A minibinder for a Triticeae TF-B3 domain protein

The target is a TF-B3 domain-containing protein from Triticeae, and the binder covers a patch of its surface where a polar loop meets strands and helices rich in arginine. Structures and binding effects here come from computation, and none has been measured.

Target sequence, possibly one domain of the protein: MDSRSRIDAAEEARRRQVMDSLGVYDAEWALSKVLEQSDVQAGQNRLLLTKEAVHAGPIPKLFPELDELRDDGMNAENKVSVKVLDAEGREKTVNLRFLNSNKAYRIMGPDWRRLVEVSRMRKGDRLDIYTCRRGDGERCLFVFMSSGQWASGAGNTCRSNGPVLRRPGSAAGHAVVNGSQDDPRPRL

Starting 63-residue binder: MRELTPEELVREFRYTVEKLKKPKVRRAFEALGFDVEDILESEPEDYTSVSAYIHRRIIEEAQ

Folding the sequences together gives this model.
């Protein structure tokens, strides 16, 4: 569980510094997903999250009003409006809801699509989601995106936009070489 | 492209759902990477003008 879905300790520390600098607190890693085409597809407008991934983290406890056990099928009460923030300080309002047809969660709404566009998210990228709070306890989500490995091979023509999430070098050039905050790769 | 009214969005959503009942249309959406089941479970207020225009083009090409 922890070794499969987690990042190394140096990157985690860097992410917490970024989150601190943007005024959030109580940040807790919730889950990660390698984005599928339907998560980034224009006209789909949602991120699909498996029940297993969500329940392994803090989301159910932080959002108890999501009742994934409702058997109504037609009721949208399993929904909460929430802010999603990223390392660039972008803020979007999305709906987090339980999806009765697939017994899964989704982040959805036009602002999910807008976040995909401005962040240039692509199939194969890894998205890490944290729960956190800001201000007087407002519940938020915070996201970090990492480029997929395929992006390096197609960088000269690829829409992954290397400057934002470029990896230094190809195979082993990834930032783990030193865990310092000076690692050049965290920029979006 | 023109922003659709709420009434137009509901109409376009219903049109898309109806056309997705046809296997040829469904396969066209799936080939492009759409999650058709998720579209079918969506609500009209989650639909956008961009979605409507994209879906209609796919449907028209598949027919």
């Amino acid at each position: 569980m922890d070794s499969r879905s987690r990042i190394d300790a140096a990157e985690e520390a860097r992410r917490r510094q970024v989150m601190d600098s943007l005024g959030v607190y109580d940040a807790e890693w919730a889950l990660s997903k390698v984005l599928e085409q339907s998560d980034v597809q224009a006209g789909q407008n949602r991120l699909l999250l498996t029940k297993e991934a969500v329940h392994a983290g803090p989301i159910p406890k932080l959002f108890p009003e999501l009742d994934e056990l409702r058997d109504d099928g037609m009721n949208a009460e399993n929904k909460v409006s929430v802010k999603v923030l990223d390392a660039e300080g972008r803020e979007k309002t999305v709906n987090l809801r339980f999806l009765n047809s697939n017994k899964a969660y989704r982040i959805m709404g036009p602002d999910w699509r807008r976040l995909v566009e401005v962040s240039r998210m692509r199939k194969g990228d890894r998205l890490d989601i944290y729960t956190c709070r800001r201000g007087d306890g407002e519940r938020c989500l915070f996201v970090f995106m990492s480029s997929g490995q395929w992006a390096s091979g197609a960088g000269n023509t690829c829409r992954s936009n290397g400057p934002v999430l470029r990896r230094p070098g190809s195979a082993a050039g990834h930032a783990v070489v030193n865990g310092s905050q000076d690692d050049p790769r965290p920029r979006l | 492209m023109r922003e659709l009214t709420p009434e137009e969005l509901v109409r376009e959503f219903r049109y898309t759902v109806e056309k997705l009942k046809k296997p040829k249309v469904r396969r066209a959406f799936e080939a492009l990477g759409f999650d058709v089941e998720d579209i079918l479970e969506s609500e009209p207020e989650d639909y956008t003008s961009v979605s409507a225009y994209i879906h209609r083009r796919i449907i028209e090409e598949a027919q």

At the start, the binder's Phe34, Ser51, Ile54 and His55 meet the target's loop from Gln41 to Asn45. Its Asp35, Asp38, Glu43 and Asp46 form salt bridges among the target's Arg46, Arg97 and Arg106. This design is the current lead until a variant beats it.

The first variant is V10E/K22N/T48D/V50E. Predicted verdict: a gain. The binder's Thr48 only grazed the target and Val50 made no lasting contact. Now Asp48 hydrogen bonds to the target's Asn45 and pairs with Arg114, while Glu50 pairs with Arg113 and Arg114, despite the like charge of nearby Glu117. Binder positions 10 and 22 stay off the interface. Charge matching is the likely explanation, though no substitution is tested alone. All four carry forward.

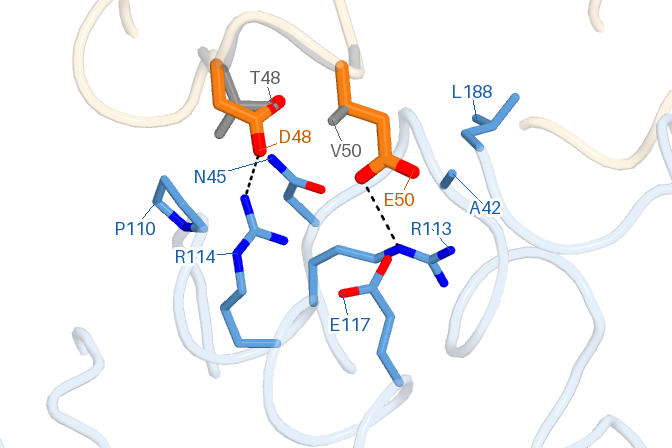
V50E and T48D near the target's Asn45, Arg113 and Arg114, with old side chains gray, new ones orange and target residues blue. Here and below, any dashes link polar atoms that lie close in one sampled model; the description keeps to bonds found in a majority of the models.

I'd call D38E/E41D/S42I/E43S a loser for predicted binding. Glu38 keeps the salt bridges to the target's Arg46 and Arg106, but the shorter Asp41 loses hydrogen bonds to its Ser101 and Asn102. Ser43 gives up bridges to the target's Lys79 and Arg97, and Ile42 makes no lasting contact. Reach and charge both seem to matter along this edge.

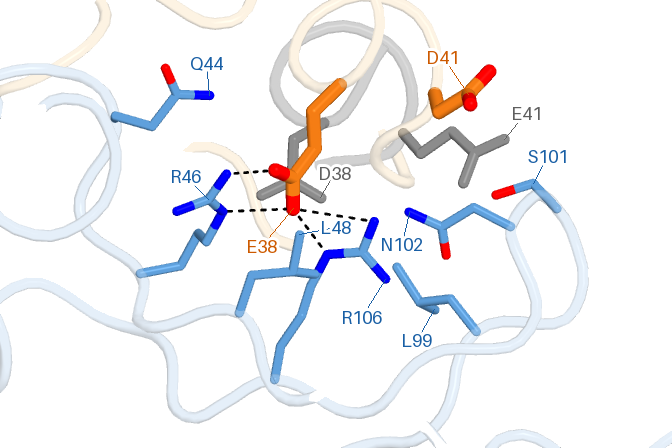
D38E and E41D with the target's Arg46, Ser101, Asn102 and Arg106.

With A31E/S51V/R57Q, the binder is predicted to bind far more weakly than the current lead. Ser51, in the binder's fourth helix, hydrogen bonded to the target's Asn45. Valine still touches the target's Gly43 but has no hydroxyl to offer. The pose shifts, and the binder's Asp48 also loses Asn45. Positions 31 and 57 are off the interface, which makes position 51 the main suspect.

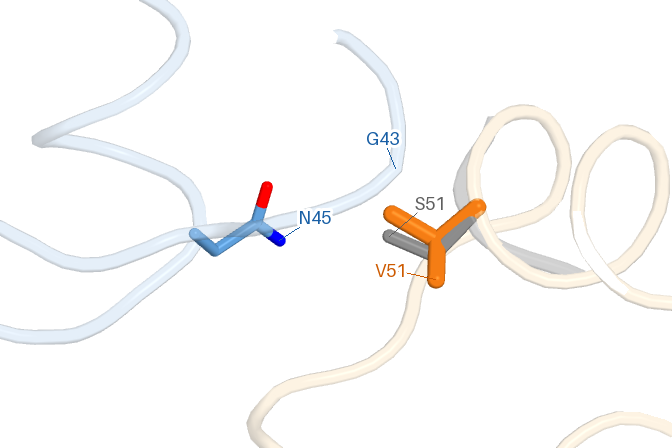
S51V beside the target's Gly43 and Asn45.

Next is I39A/E43K/D48N. Predicted verdict: a large loss. Lys43 puts a positive charge beside the target's Arg97, where glutamate made a salt bridge. Asn48 keeps the hydrogen bond to the target's Asn45 but loses the bridge to Arg114, and Ala39 drops a faint contact. The binder's Glu45 and Asp46 pick up Arg97, evidently without making up the difference.

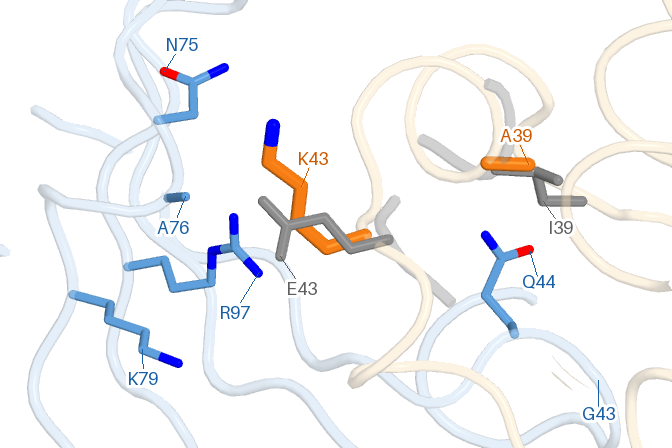
E43K and I39A with the target's Gln44, Ala76, Lys79 and Arg97.

I'd call F34K/Y47R/E50I/R57E a heavy loser in the predictions. The binder's Phe34 lay across the target's Gln41, Gly43 and Gln44, and lysine trades that broad contact for a hydrogen bond to the Ala42 backbone. Ile50 cannot pair with the target's Arg113 or Arg114. Arg47 makes only glancing contact and Glu57 none. Losing the ring, the acid or both could explain the drop.

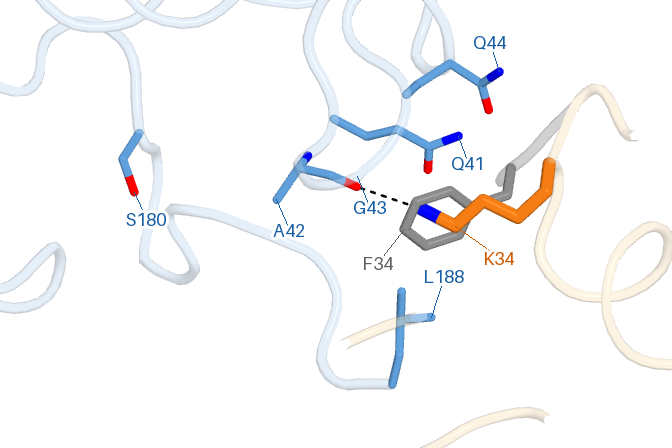
F34K by the target's loop from Gln41 to Gln44.

The D35G/D38L/E41D/E50K variant is expected to bind far more weakly than the current lead. It yields no reliable placement on the target, so its contacts cannot be read. It does remove the acids that paired with the target's Arg46, Arg106, Arg113 and Arg114, and adds a lysine, plausibly a poor match for so positive a surface.

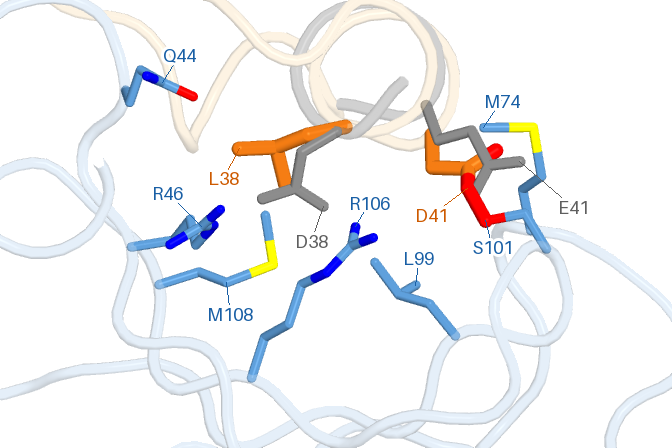
D38L and E41D with the target's Arg46, Ser101 and Arg106.

Next comes L32R alone. Predicted verdict: a gain. Leu32, in the binder's second helix, brushed the target's Gln37 and Gln41, and arginine brushes only Gln41. Elsewhere, the binder's Asp46 gains a salt bridge to the target's Arg97, but that bridge has also appeared in losing variants. The contacts don't explain this improvement. Arg32 joins the current lead.

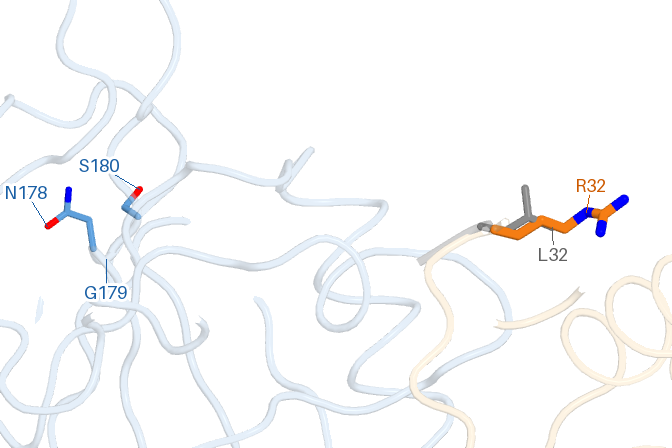
L32R with the target's Asn178, Gly179 and Ser180.

I'd call F34L/D38L/E41Q/Y47N a big loser for modelled binding. Leu38 still rests against the target's Arg46 and Arg106 but cannot pair with their charges, and the binder's Asp35 loses its bridge to Arg46 too. Gln41 of the binder exchanges a hydrogen bond to the target's Ser101 for contact with Leu99. Leu34 covers less of the target's loop, while position 47 remains marginal. Hydrophobic contact looks like a poor replacement for charge pairing here.

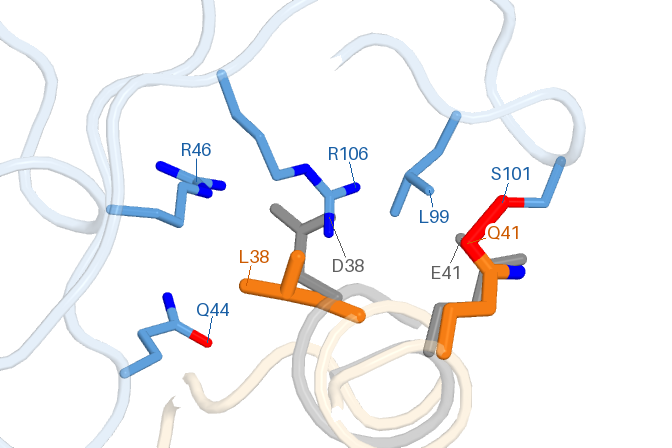
D38L and E41Q with the target's Arg46, Leu99, Ser101 and Arg106.

With F34M/D35L/D48N, computed binding is much weaker than the current lead's. Met34 no longer reaches the target's Gln41. Leu35 keeps the backbone hydrogen bond to the target's Gln44, which needs no particular side chain, but forfeits the Arg46 salt bridge. Asn48 holds the target's Asn45 and loses Pro110. The blame cannot be divided among the three.

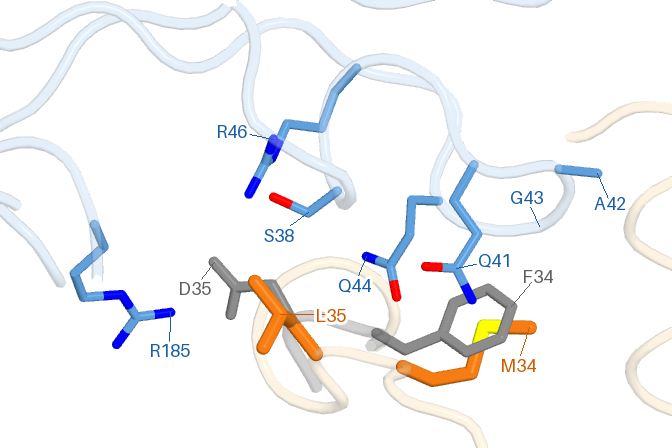
F34M and D35L with the target's Ser38, Gln41, Gln44 and Arg46.

Now E12L/E18R/A52I. Predicted verdict: a gain. None of these positions, in the binder's first and fourth helices, makes lasting contact with the target before or after. The binder's Asp48 gains a salt bridge to the target's Arg113 and loses its bond to Asn45, while Glu50 settles against Arg113. An indirect effect on how the helices sit is possible, but the contacts don't establish a cause. All three carry forward.

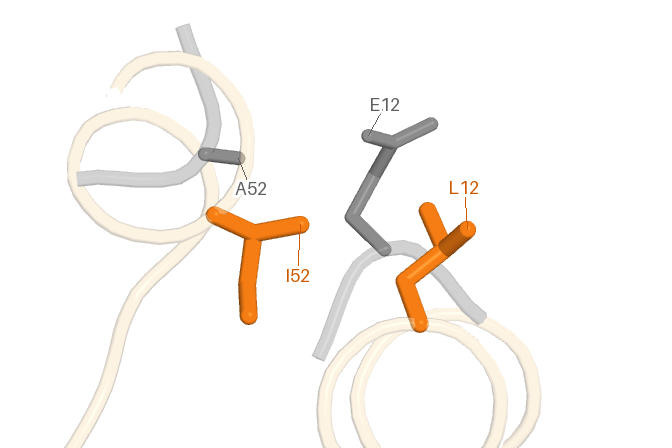
E12L and A52I, with no target residue close enough to be drawn.

I'd call F34H/D35T/D38W/I54W a major loser for predicted binding. The complex has no dependable arrangement to inspect. The acids facing the target's Arg46 and Arg106 are gone from positions 35 and 38, and both binder residues resting on the target's Ala42, at 34 and 54, are replaced. Lost charge and tryptophan's bulk are both plausible causes.

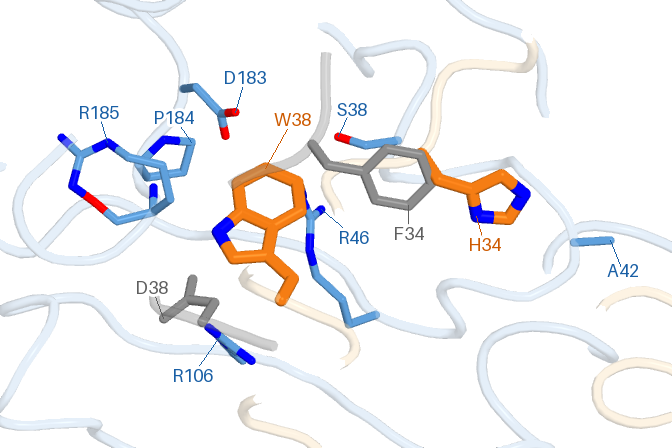
D38W and F34H with the target's Ala42, Arg46 and Arg106.

The E41S/E43D/E45S/D48I variant is predicted to bind far less strongly than the current lead. Ser41 keeps a hydrogen bond to the target's Ser101 but loses the bridge to Arg106. Asp43 holds the target's Arg97 but not Lys79, and Ser45 reduces its own bridge with Lys79 to a hydrogen bond. Ile48 abandons the target's Arg113 and Arg114, and the pose shifts. Polar side chains apparently cannot stand in for these acids.

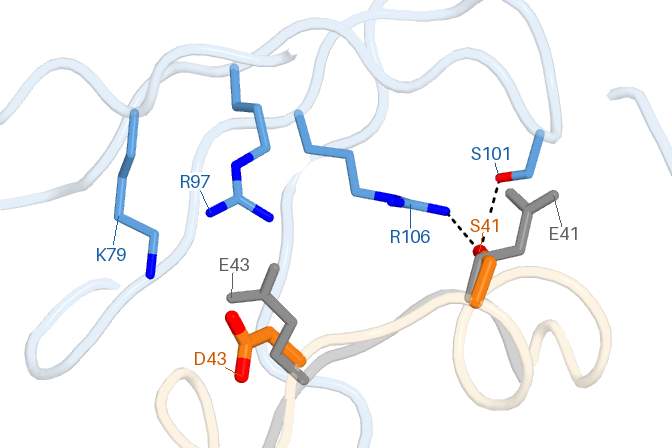
E41S and E43D with the target's Lys79, Arg97, Ser101 and Arg106.

Next is F34W/D38Y/E43D/Y47F. Predicted verdict: a large loss. Tyr38 touches more of the target and hydrogen bonds to the backbone of its Gln44 and Asn45, but gives up the bridges to Arg46 and Arg106. Trp34, though larger, loses the target's Gln41 and Ala42. Asp43 and Phe47 preserve their contacts, while the binder's His55 loses its bond to the target's Gly43. The extra bulk may disturb the fit around the loop.

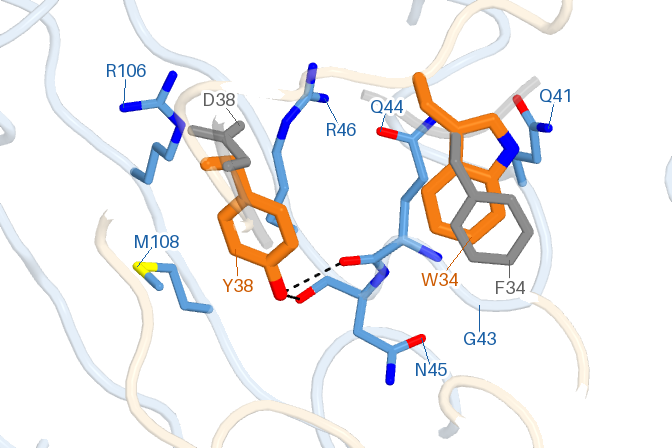
D38Y and F34W with the target's Gln44, Asn45, Arg46 and Arg106.

I'd call S51L, on its own, a heavy loser for computed binding. Leucine contacts the target's Gly43, Asn45 and Arg113, but the serine's hydrogen bond to Asn45 is gone. Together with the earlier valine result, this suggests that the spot needs a small polar side chain, and that added contact does not compensate.

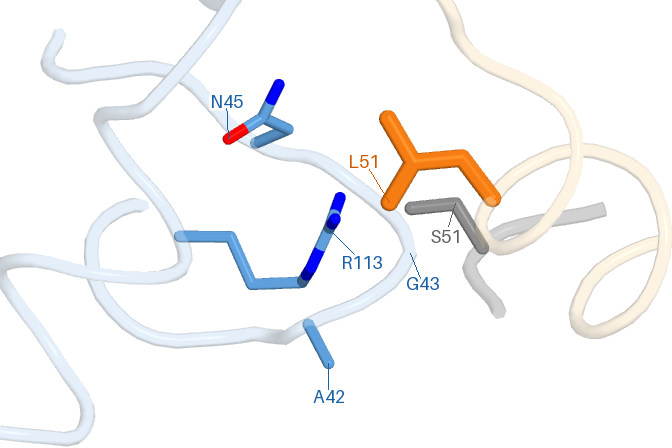
S51L among the target's Ala42, Gly43, Asn45 and Arg113.

With D35N/I39V/D46L/E50M, the binder is expected to bind much more weakly than the current lead. Asn35 and Leu46 keep their backbone hydrogen bonds, Val39 still grazes the target's Gln44, and Met50 still lies against its Arg113. What disappears is charge, including the salt bridges from position 35 to the target's Arg46 and from position 50 to Arg113. That is the likeliest cause.

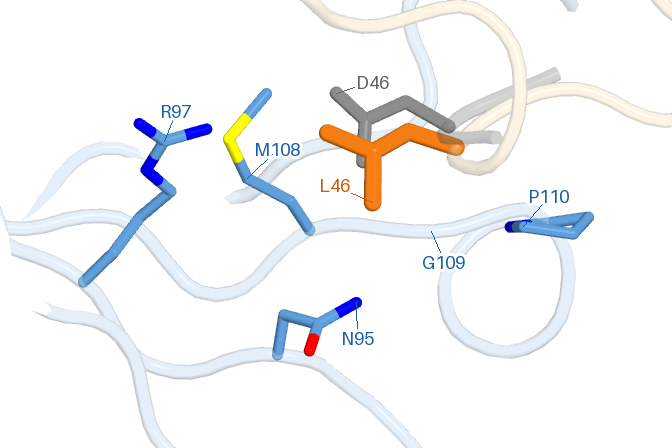
D46L near the target's Asn95, Arg97 and Met108.

The best design overall carries V10E/E12L/E18R/K22N/L32R/T48D/V50E/A52I and is predicted to bind far better than the start, with a confidently modelled interface.

Final sequence: MRELTPEELERLFRYTVRKLKNPKVRRAFEARGFDVEDILESEPEDYDSESIYIHRRIIEEAQ

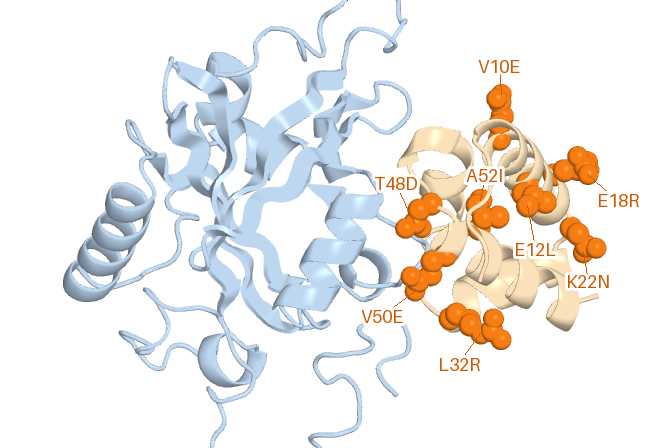
The final complex, with the target pale blue, the binder pale orange and side chains that differ from the start as orange spheres.

The predictions favor a binder that answers this target's positive charges with acids: Asp35 and Asp38 for the target's Arg46, Asp38 and Glu41 for Arg106, Glu43 and Glu45 for Lys79 and Arg97, and Asp48 and Glu50 for Arg113 and Arg114. Against the target's polar loop, they favor Phe34 as a flat cover, Ile54 on Ala42, His55 bonding to the Gly43 backbone, and a small Ser51 bonding to Asn45. Ser51 has the most direct support, since the other positions changed only in groups, or not at all. The predictions argue against neutralizing or reversing the acids, swapping out Phe34, or putting a larger hydrophobic side chain at position 51, even when it touches more of the target.